User: The target is an acyl-CoA-binding protein-like sequence from Eleutherodactylus coqui: MAEAAFQRAKELVRQLRCKPSDVVEVEFNALVKQAHLGNVNTKRPPLRELLARLEWDAWKRLEGTSQSDAMIRCINMAEELRLKDCKP
The starting binder is this nanobody: EVQLLESGGGLVQAGDSLRLSCAASGRTISPYLMGWFRQAPGKEREFVAAILSDGGDTYYADSVKGRFTISRDNAKNTVYLQMNSLKPEDTAIYYCAAIRLLRGSYGGPSRAEYYWGQGTQVTVSS

Structure prediction before any mutation:
Amino acid sequence: MAEAAFQRAKELVRQLRCKPSDVVEVEFNALVKQAHLGNVNTKRPPLRELLARLEWDAWKRLEGTSQSDAMIRCINMAEELRLKDCKP
Amino acid sequence: EVQLLESGGGLVQAGDSLRLSCAASGRTISPYLMGWFRQAPGKEREFVAAILSDGGDTYYADSVKGRFTISRDNAKNTVYLQMNSLKPEDTAIYYCAAIRLLRGSYGGPSRAEYYWGQGTQVTVSS
Repeated sequence: MAEAAFQRAKELVRQLRCKPSDVVEVEFNALVKQAHLGNVNTKRPPLRELLARLEWDAWKRLEGTSQSDAMIRCINMAEELRLKDCKP
Repeated sequence: EVQLLESGGGLVQAGDSLRLSCAASGRTISPYLMGWFRQAPGKEREFVAAILSDGGDTYYADSVKGRFTISRDNAKNTVYLQMNSLKPEDTAIYYCAAIRLLRGSYGGPSRAEYYWGQGTQVTVSS
């Protein structure tokens, strides 16, 4: 079952030694939303909520990705980030 | 921590152009969402423009869309704001910001820390 690996992936990314870039943070957050909720189901936030709009746009770009595929992509992305992370 | 220093402000006439620069030191800006904000006397600081770390997505306030362009040069650790067709209502102190996204749990609302420059004055006379 991918669920345990998915939960581990979320924790792994949260615990990276070197903080990921804004692009990585936004993309991983969107994959988690797609895995949990499926396709975007809210209106695009107004620009005065800049962060919410950025996250919504990234989530919208994943429209059509199945929840299971999003989960697998989170697992794969977390491992790639782990391999590129700062050494101890 | 990142330190930001804006430059390029000044007094200009309506219709003129200015280019603001934001030089960063202490840390590279390459992973940061970068933005420009402005504050006119007696008003709250307002969003002007933002650019993602890879230069891919840009965002603009409606009041400046089509006239202002944000860009970044990560190799020079610098962010720019090209301001064309300036209007008296663009008069403000312009602040550069480095925006560090914070995560407690993925899938929830994002929070951010903002690192501000000291600002540069832009004054547009009629």
Where does it sit?

Reply: It covers a mostly helical surface, where the target's acidic Asp22, Glu25 and Glu55 accompany hydrophobic residues such as Val26, Leu51 and Leu54. Numbering is sequential along each chain. All structures and outcomes here are computed rather than measured, with each effect coming from a comparison of predicted interfaces. The baseline is the best design so far.

User: What about phenylalanine in place of Gly107 and aspartate in place of Gly108, both in the binder's CDR3?

Reply: Gly107's backbone hydrogen-bonds to target Asn29, while Gly108 only grazes the surface. The modelled interface deteriorates. Phe107 rests against target Asn29 and Glu55 without that bond, and binder Tyr106 loses contacts. Added bulk may displace the loop, though neither edit is isolated.

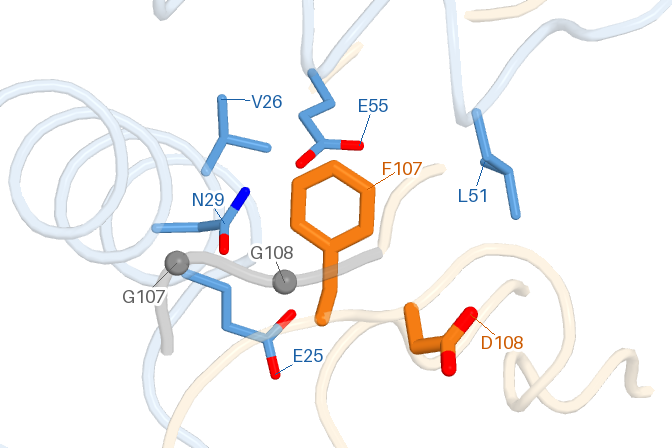
Phe107 and Asp108 near target Asn29 and Glu55, with the old binder overlaid, old side chains gray, new ones orange and target residues blue. Only one of the repeated predictions is pictured each time, with dashes for its possible hydrogen bonds; the description keeps to bonds found in a majority of the models.

User: And methionine in place of Asp54, aspartate in place of Gly104 and valine in place of Gly107?

Reply: Asp54, in CDR2, touches target Val23, Gly104 brushes target Arg14, and Gly107 bonds to target Asn29. This variant is expected to be a weaker binder. The first two positions keep their partners, but Val107 trades its bond for contact with target His36. Binder Tyr106 again loses contacts, suggesting that bulk beside it disturbs its seating.

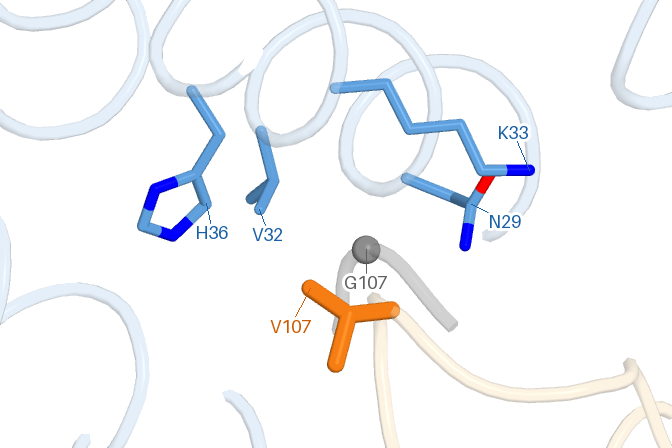
Valine in place of Gly107, with target Asn29, Val32 and His36.

User: What does proline in place of Leu102 do?

Reply: This CDR3 leucine has no lasting contact with the target. The edit is strongly disfavored by the calculation. Proline finds no partner either, and binder Pro31, Leu33 and Asp54 lose contacts. Its ring restricts the backbone, which may reshape CDR3 and shift the other loops.

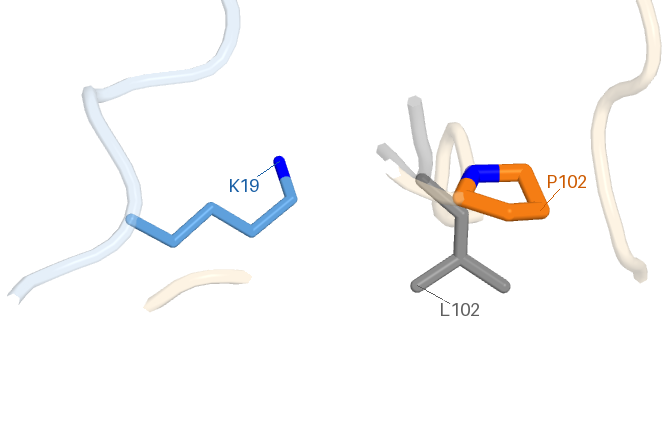
Proline in place of Leu102, with target Lys19.

User: How about glycine in place of Tyr32 and histidine in place of Tyr59?

Reply: Tyr32, in CDR1, skims target Asp22. Tyr59, in CDR2, lies against target Leu47, Leu50, Arg53 and Leu54 and hydrogen-bonds to target Asp57. The pair is computed to be unfavorable. His59 hardly reaches the target, and although Gly32's backbone bonds to target Asp22, binder Pro31 and Leu33 stop doing so. Either loss could matter.

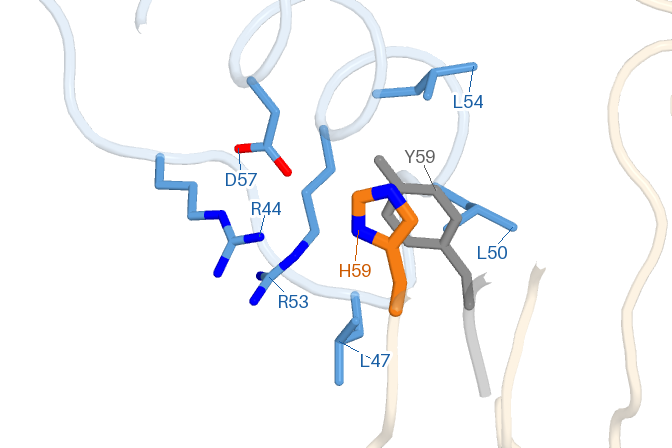
Histidine in place of Tyr59, with target Leu50, Leu54 and Asp57.

User: Consider tyrosine in place of Arg103, lysine in place of Tyr106 and histidine in place of Ser110.

Reply: Arg103 forms a salt bridge, and Ser110 a hydrogen bond, with target Glu55. Tyr106 nestles among target Val13, Arg14, Glu25, Phe28, Asn29 and Val32, hydrogen-bonding to Glu25. The calculation disfavors this variant. Tyr103 takes over part of that patch and His110 still bonds to Glu55, but Lys106 has no stable partner. Losing the original ring or the salt bridge may be responsible.

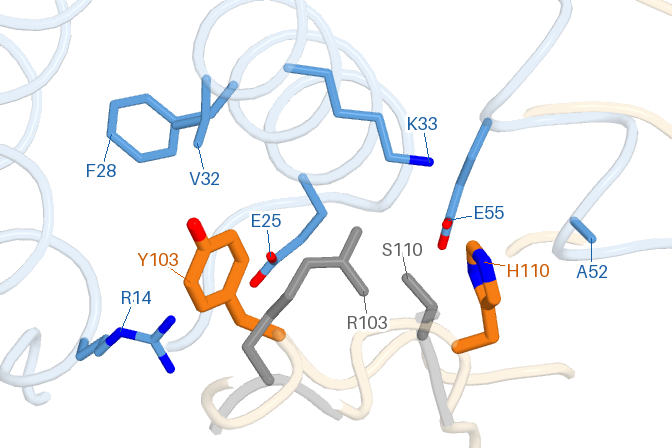
Tyrosine in place of Arg103 and histidine in place of Ser110, with target Glu25, Phe28 and Glu55.

User: What about aspartate in place of Tyr32 and leucine in place of Gly104?

Reply: The old residues only graze target Asp22 and Arg14, respectively. The modelled interface deteriorates sharply. Leu104 remains peripheral, while Asp32 bonds to the backbone of target Asp22 but brings negative charges together. Repulsion could explain why binder Pro31 and Leu33 lose their bonds there.

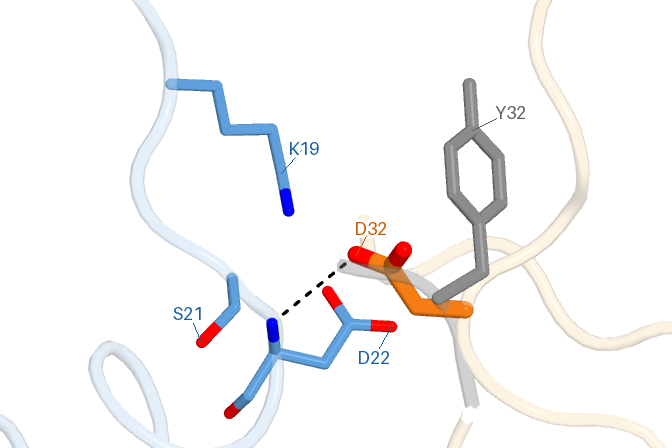
Aspartate in place of Tyr32, with target Lys19, Ser21 and Asp22.

User: And asparagine in place of Pro31, with aspartate in place of Gly108?

Reply: Pro31 touches target Ser21 and shares a backbone hydrogen bond with target Asp22, while Gly108 is marginal. This variant is expected to be a stronger binder and becomes the baseline. Both positions keep similar contacts, but binder Arg103 gains a hydrogen bond to target Asn29. The benefit may be indirect, and neither edit can be credited alone.

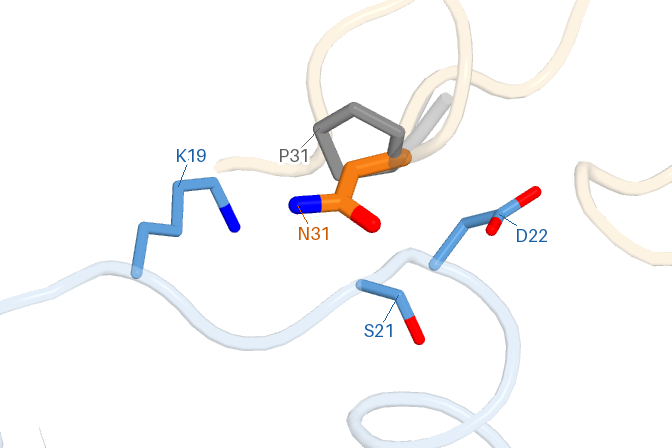
Asparagine in place of Pro31, with target Ser21 and Asp22.

User: What follows from threonine in place of Tyr106 and asparagine in place of Gly107?

Reply: Tyr106 fills the patch around target Phe28, and Gly107 bonds to target Asn29. The pair is computed to be very unfavorable. Thr106 reaches only target Val32, Asn107 disengages, and binder Arg103 loses its bonds to target Asn29 and Glu55. Threonine is probably too small to replace the ring.

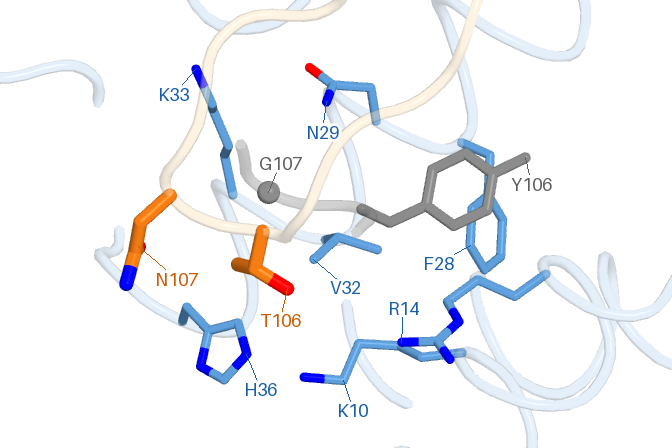
Threonine in place of Tyr106 and asparagine in place of Gly107, with target Phe28, Asn29 and Val32.

User: Take arginine in place of Leu33, aspartate in place of Ser110 and glutamate in place of Arg111.

Reply: Leu33, in CDR1, lies against target Asp22 and Leu54, Ser110 bonds to target Glu55, and Arg111 brushes target Leu51. A much weaker binder is expected. No reliable arrangement emerges, so new contacts cannot be read. A charge beside the target's leucines, or an acid facing its Glu55, could be costly.

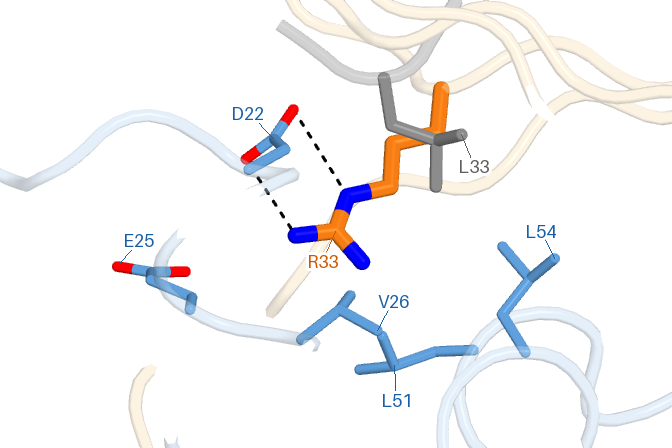
Arginine in place of Leu33, with target Asp22, Leu51 and Leu54.

User: How about phenylalanine in place of both Leu52 and Leu101, plus methionine in place of Tyr106?

Reply: Leu52 touches target Asp22 and Leu54. Leu101 touches target Asp22 and Leu51, its backbone bonding to Lys19, and Tyr106 occupies its patch. The modelled interface is about as good, so the baseline stays. Both new rings reach target Val26, while Met106 slides toward target His36 and Leu37. Gains and losses may cancel.

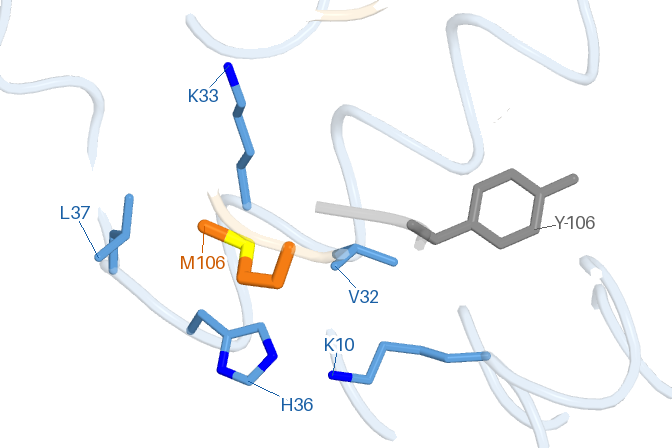
Methionine in place of Tyr106, old binder overlaid, with target Val32, His36 and Leu37.

User: And arginine in place of Leu33, histidine in place of Arg103 and glutamate in place of Ser105?

Reply: Leu33 meets target Asp22 and Leu54, Arg103 now bridges target Glu25 and Glu55, and Ser105 skims target Arg14. The calculation strongly disfavors this variant, and its placement is too uncertain to describe. Both unplaced variants contain Arg33, which casts suspicion on it without isolating it.

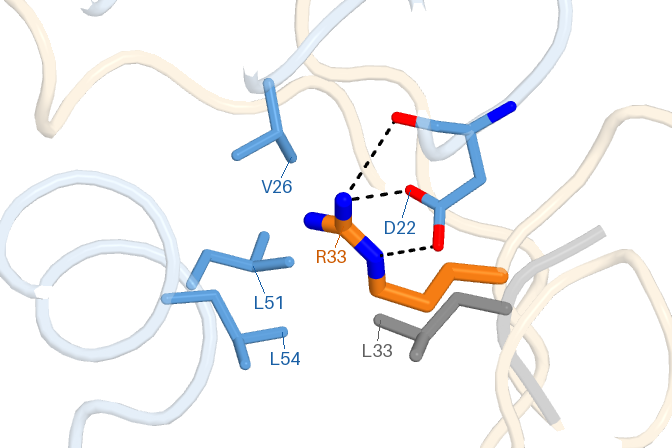
Arginine in place of Leu33, with target Asp22, Val26 and Leu54.

User: What does glutamine in place of the binder's Asp57 do?

Reply: This CDR2 aspartate forms a salt bridge with target Arg61. The modelled interface improves, and the edit joins the baseline. Gln57 hydrogen-bonds to the same arginine, so a neutral partner appears sufficient. The contacts do not explain why it is preferred.

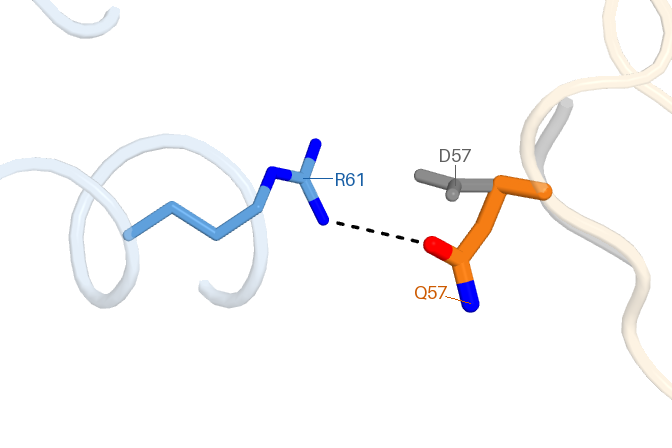
Glutamine in place of binder Asp57, with target Arg61.

User: Consider methionine in place of Tyr59, asparagine in place of Leu101 and phenylalanine in place of Tyr106.

Reply: The tyrosines combine broad packing with hydrogen bonds to target Asp57 and Glu25, and Leu101 contacts target Asp22 and Leu51. This is expected to be a far weaker binder. Met59 retains only target Arg53 and Leu54, Asn101 keeps just its backbone bond, and Phe106 almost leaves the surface. Packing thins at every edited site, so the cost may be shared.

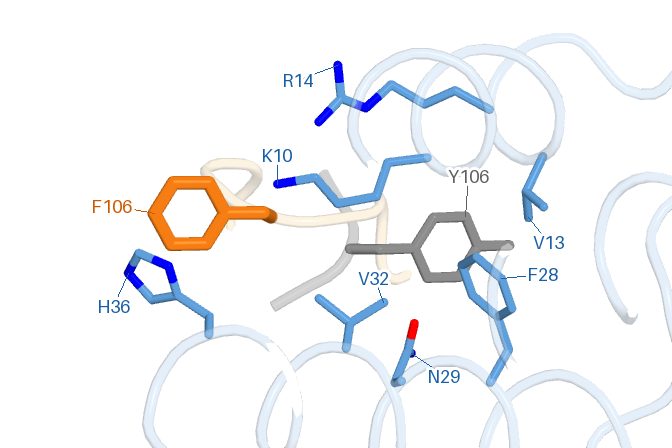
Phenylalanine in place of Tyr106, with target Val13, Arg14 and Phe28.

User: What about methionine in place of both Leu33 and Leu101, with serine in place of Asp54?

Reply: Both leucines touch target Asp22, and Asp54 meets target Val23. The modelled interface deteriorates greatly. Met101 adds target Val26, but Ser54 makes only glancing contact, and Met33 and binder Asn31 lose their backbone bonds to target Asp22. Loosening CDR1 is a plausible cause.

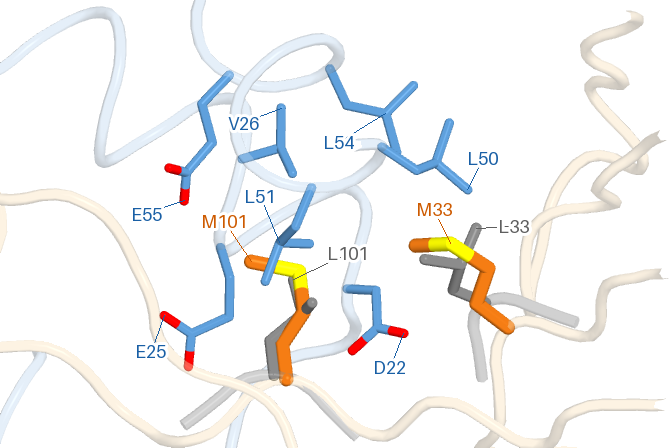
Methionine in place of Leu33 and Leu101, with target Asp22, Val26 and Leu54.

User: How does proline in place of Leu102 fare on this baseline?

Reply: Leu102 still has no stable partner. The edit is again computed to be highly unfavorable. Pro102 merely brushes target Glu25, while binder Arg103 loses its links to target Glu25 and Asn29. The repeated result suggests that this backbone accommodates proline poorly.

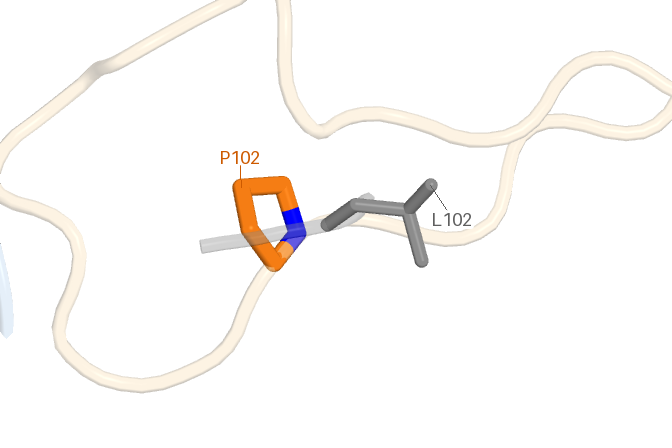
Proline in place of Leu102, with no target residue near enough to draw.

User: And tyrosine in place of Leu101?

Reply: Leu101 sits against target Asp22 and Leu51, with a backbone bond to target Lys19. The variant is heavily disfavored by the calculation. Tyr101 reaches target Glu25 and Val26 and hydrogen-bonds to Glu55, but leaves Asp22 and Lys19. Binder Arg103 also releases target Asn29. Satisfying the hydroxyl may pull the loop out of position.

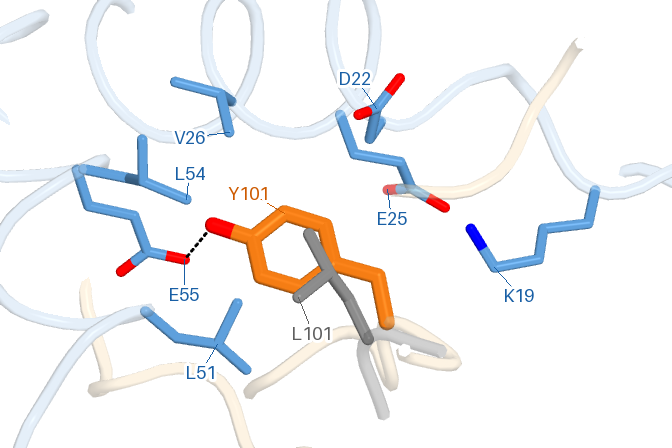
Tyrosine in place of Leu101, with target Glu25, Val26 and Glu55.

User: What about phenylalanine in place of both Leu52 and Leu101, with asparagine in place of Asp108?

Reply: The leucines share target Asp22 and touch target Leu54 and Leu51, respectively, while Asp108 grazes target Asn29. The calculation favors this variant, making it the baseline. Phe52 adds target Val23 and Val26, Phe101 adds target Glu25 and Val26, and Asn108 stays peripheral. Fuller hydrophobic packing probably outweighs the lost bond to target Lys19 and binder Arg103's lost bridge to Glu25, although no edit is isolated.

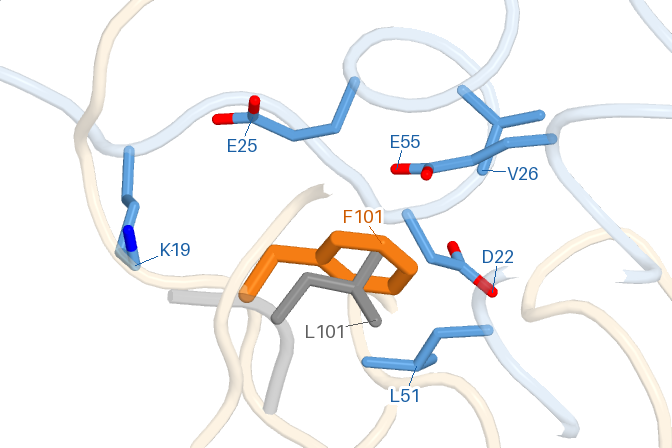
Phenylalanine in place of Leu101, with target Asp22, Val26 and Leu51.

User: What does serine in place of Gly107 do?

Reply: Gly107 still bonds to target Asn29. Predicted binding is essentially unchanged, and the baseline stays. That bond disappears and binder Tyr106 shifts from target Val13 and Glu25 toward Lys10, while binder Asn108 bonds to target Lys33. These exchanges may balance.

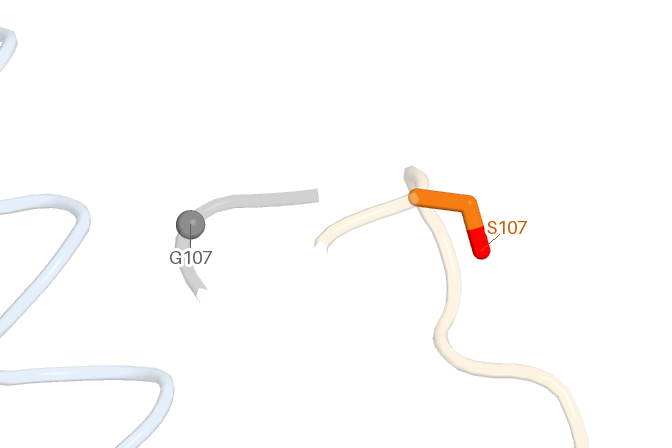
Serine in place of Gly107, old binder overlaid, with no target residue near enough to draw.

User: And threonine in place of Asn31?

Reply: Asn31 touches target Ser21 and pairs with the backbone of target Asp22. The edit is computed to be neutral and is not kept. Thr31 preserves both contacts, plausibly because a backbone bond needs no particular side chain.

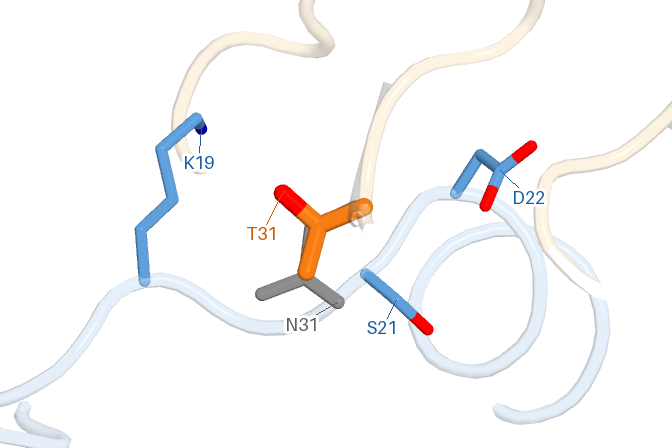
Threonine in place of Asn31, with target Ser21 and Asp22.

User: Which design is best overall?

Reply: It carries Asn31, Phe52, Gln57, Phe101 and Asn108, has a confidently modelled interface, and is expected to be a much stronger binder than the start: EVQLLESGGGLVQAGDSLRLSCAASGRTISNYLMGWFRQAPGKEREFVAAIFSDGGQTYYADSVKGRFTISRDNAKNTVYLQMNSLKPEDTAIYYCAAIRFLRGSYGNPSRAEYYWGQGTQVTVSS

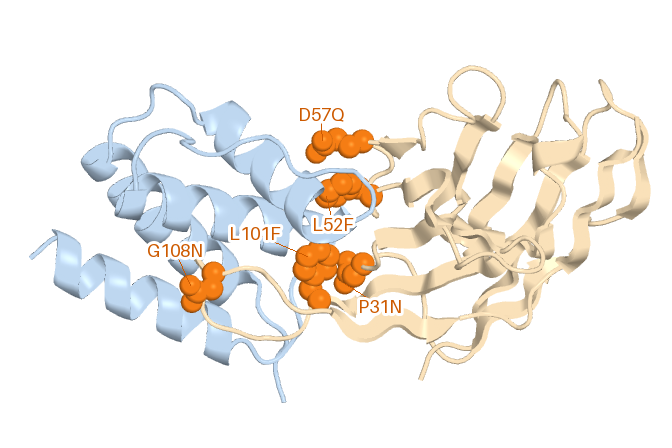
The final complex, with the target pale blue, the binder pale orange and changed side chains as orange spheres.

User: What does this target want from a binder?

Reply: The predictions favor surrounding target Asp22 with hydrogen bonds from binder Ser53 and the backbones of positions 31 and 33, with a small polar residue at 31 and leucine at 33. They favor binder Phe52 and Phe101 together over target Val26, and glutamine at 57 facing target Arg61. They also favor keeping binder Tyr59 on the target's leucines, Tyr106 by target Phe28, Ser110 at target Glu55, and glycine or serine at 107.

The clearest binder edits to avoid are proline at 102 and tyrosine at 101. Combined edits also argue, less directly, against aspartate at 32, arginine at 33, bulk at 107 and replacing Tyr59 or Tyr106.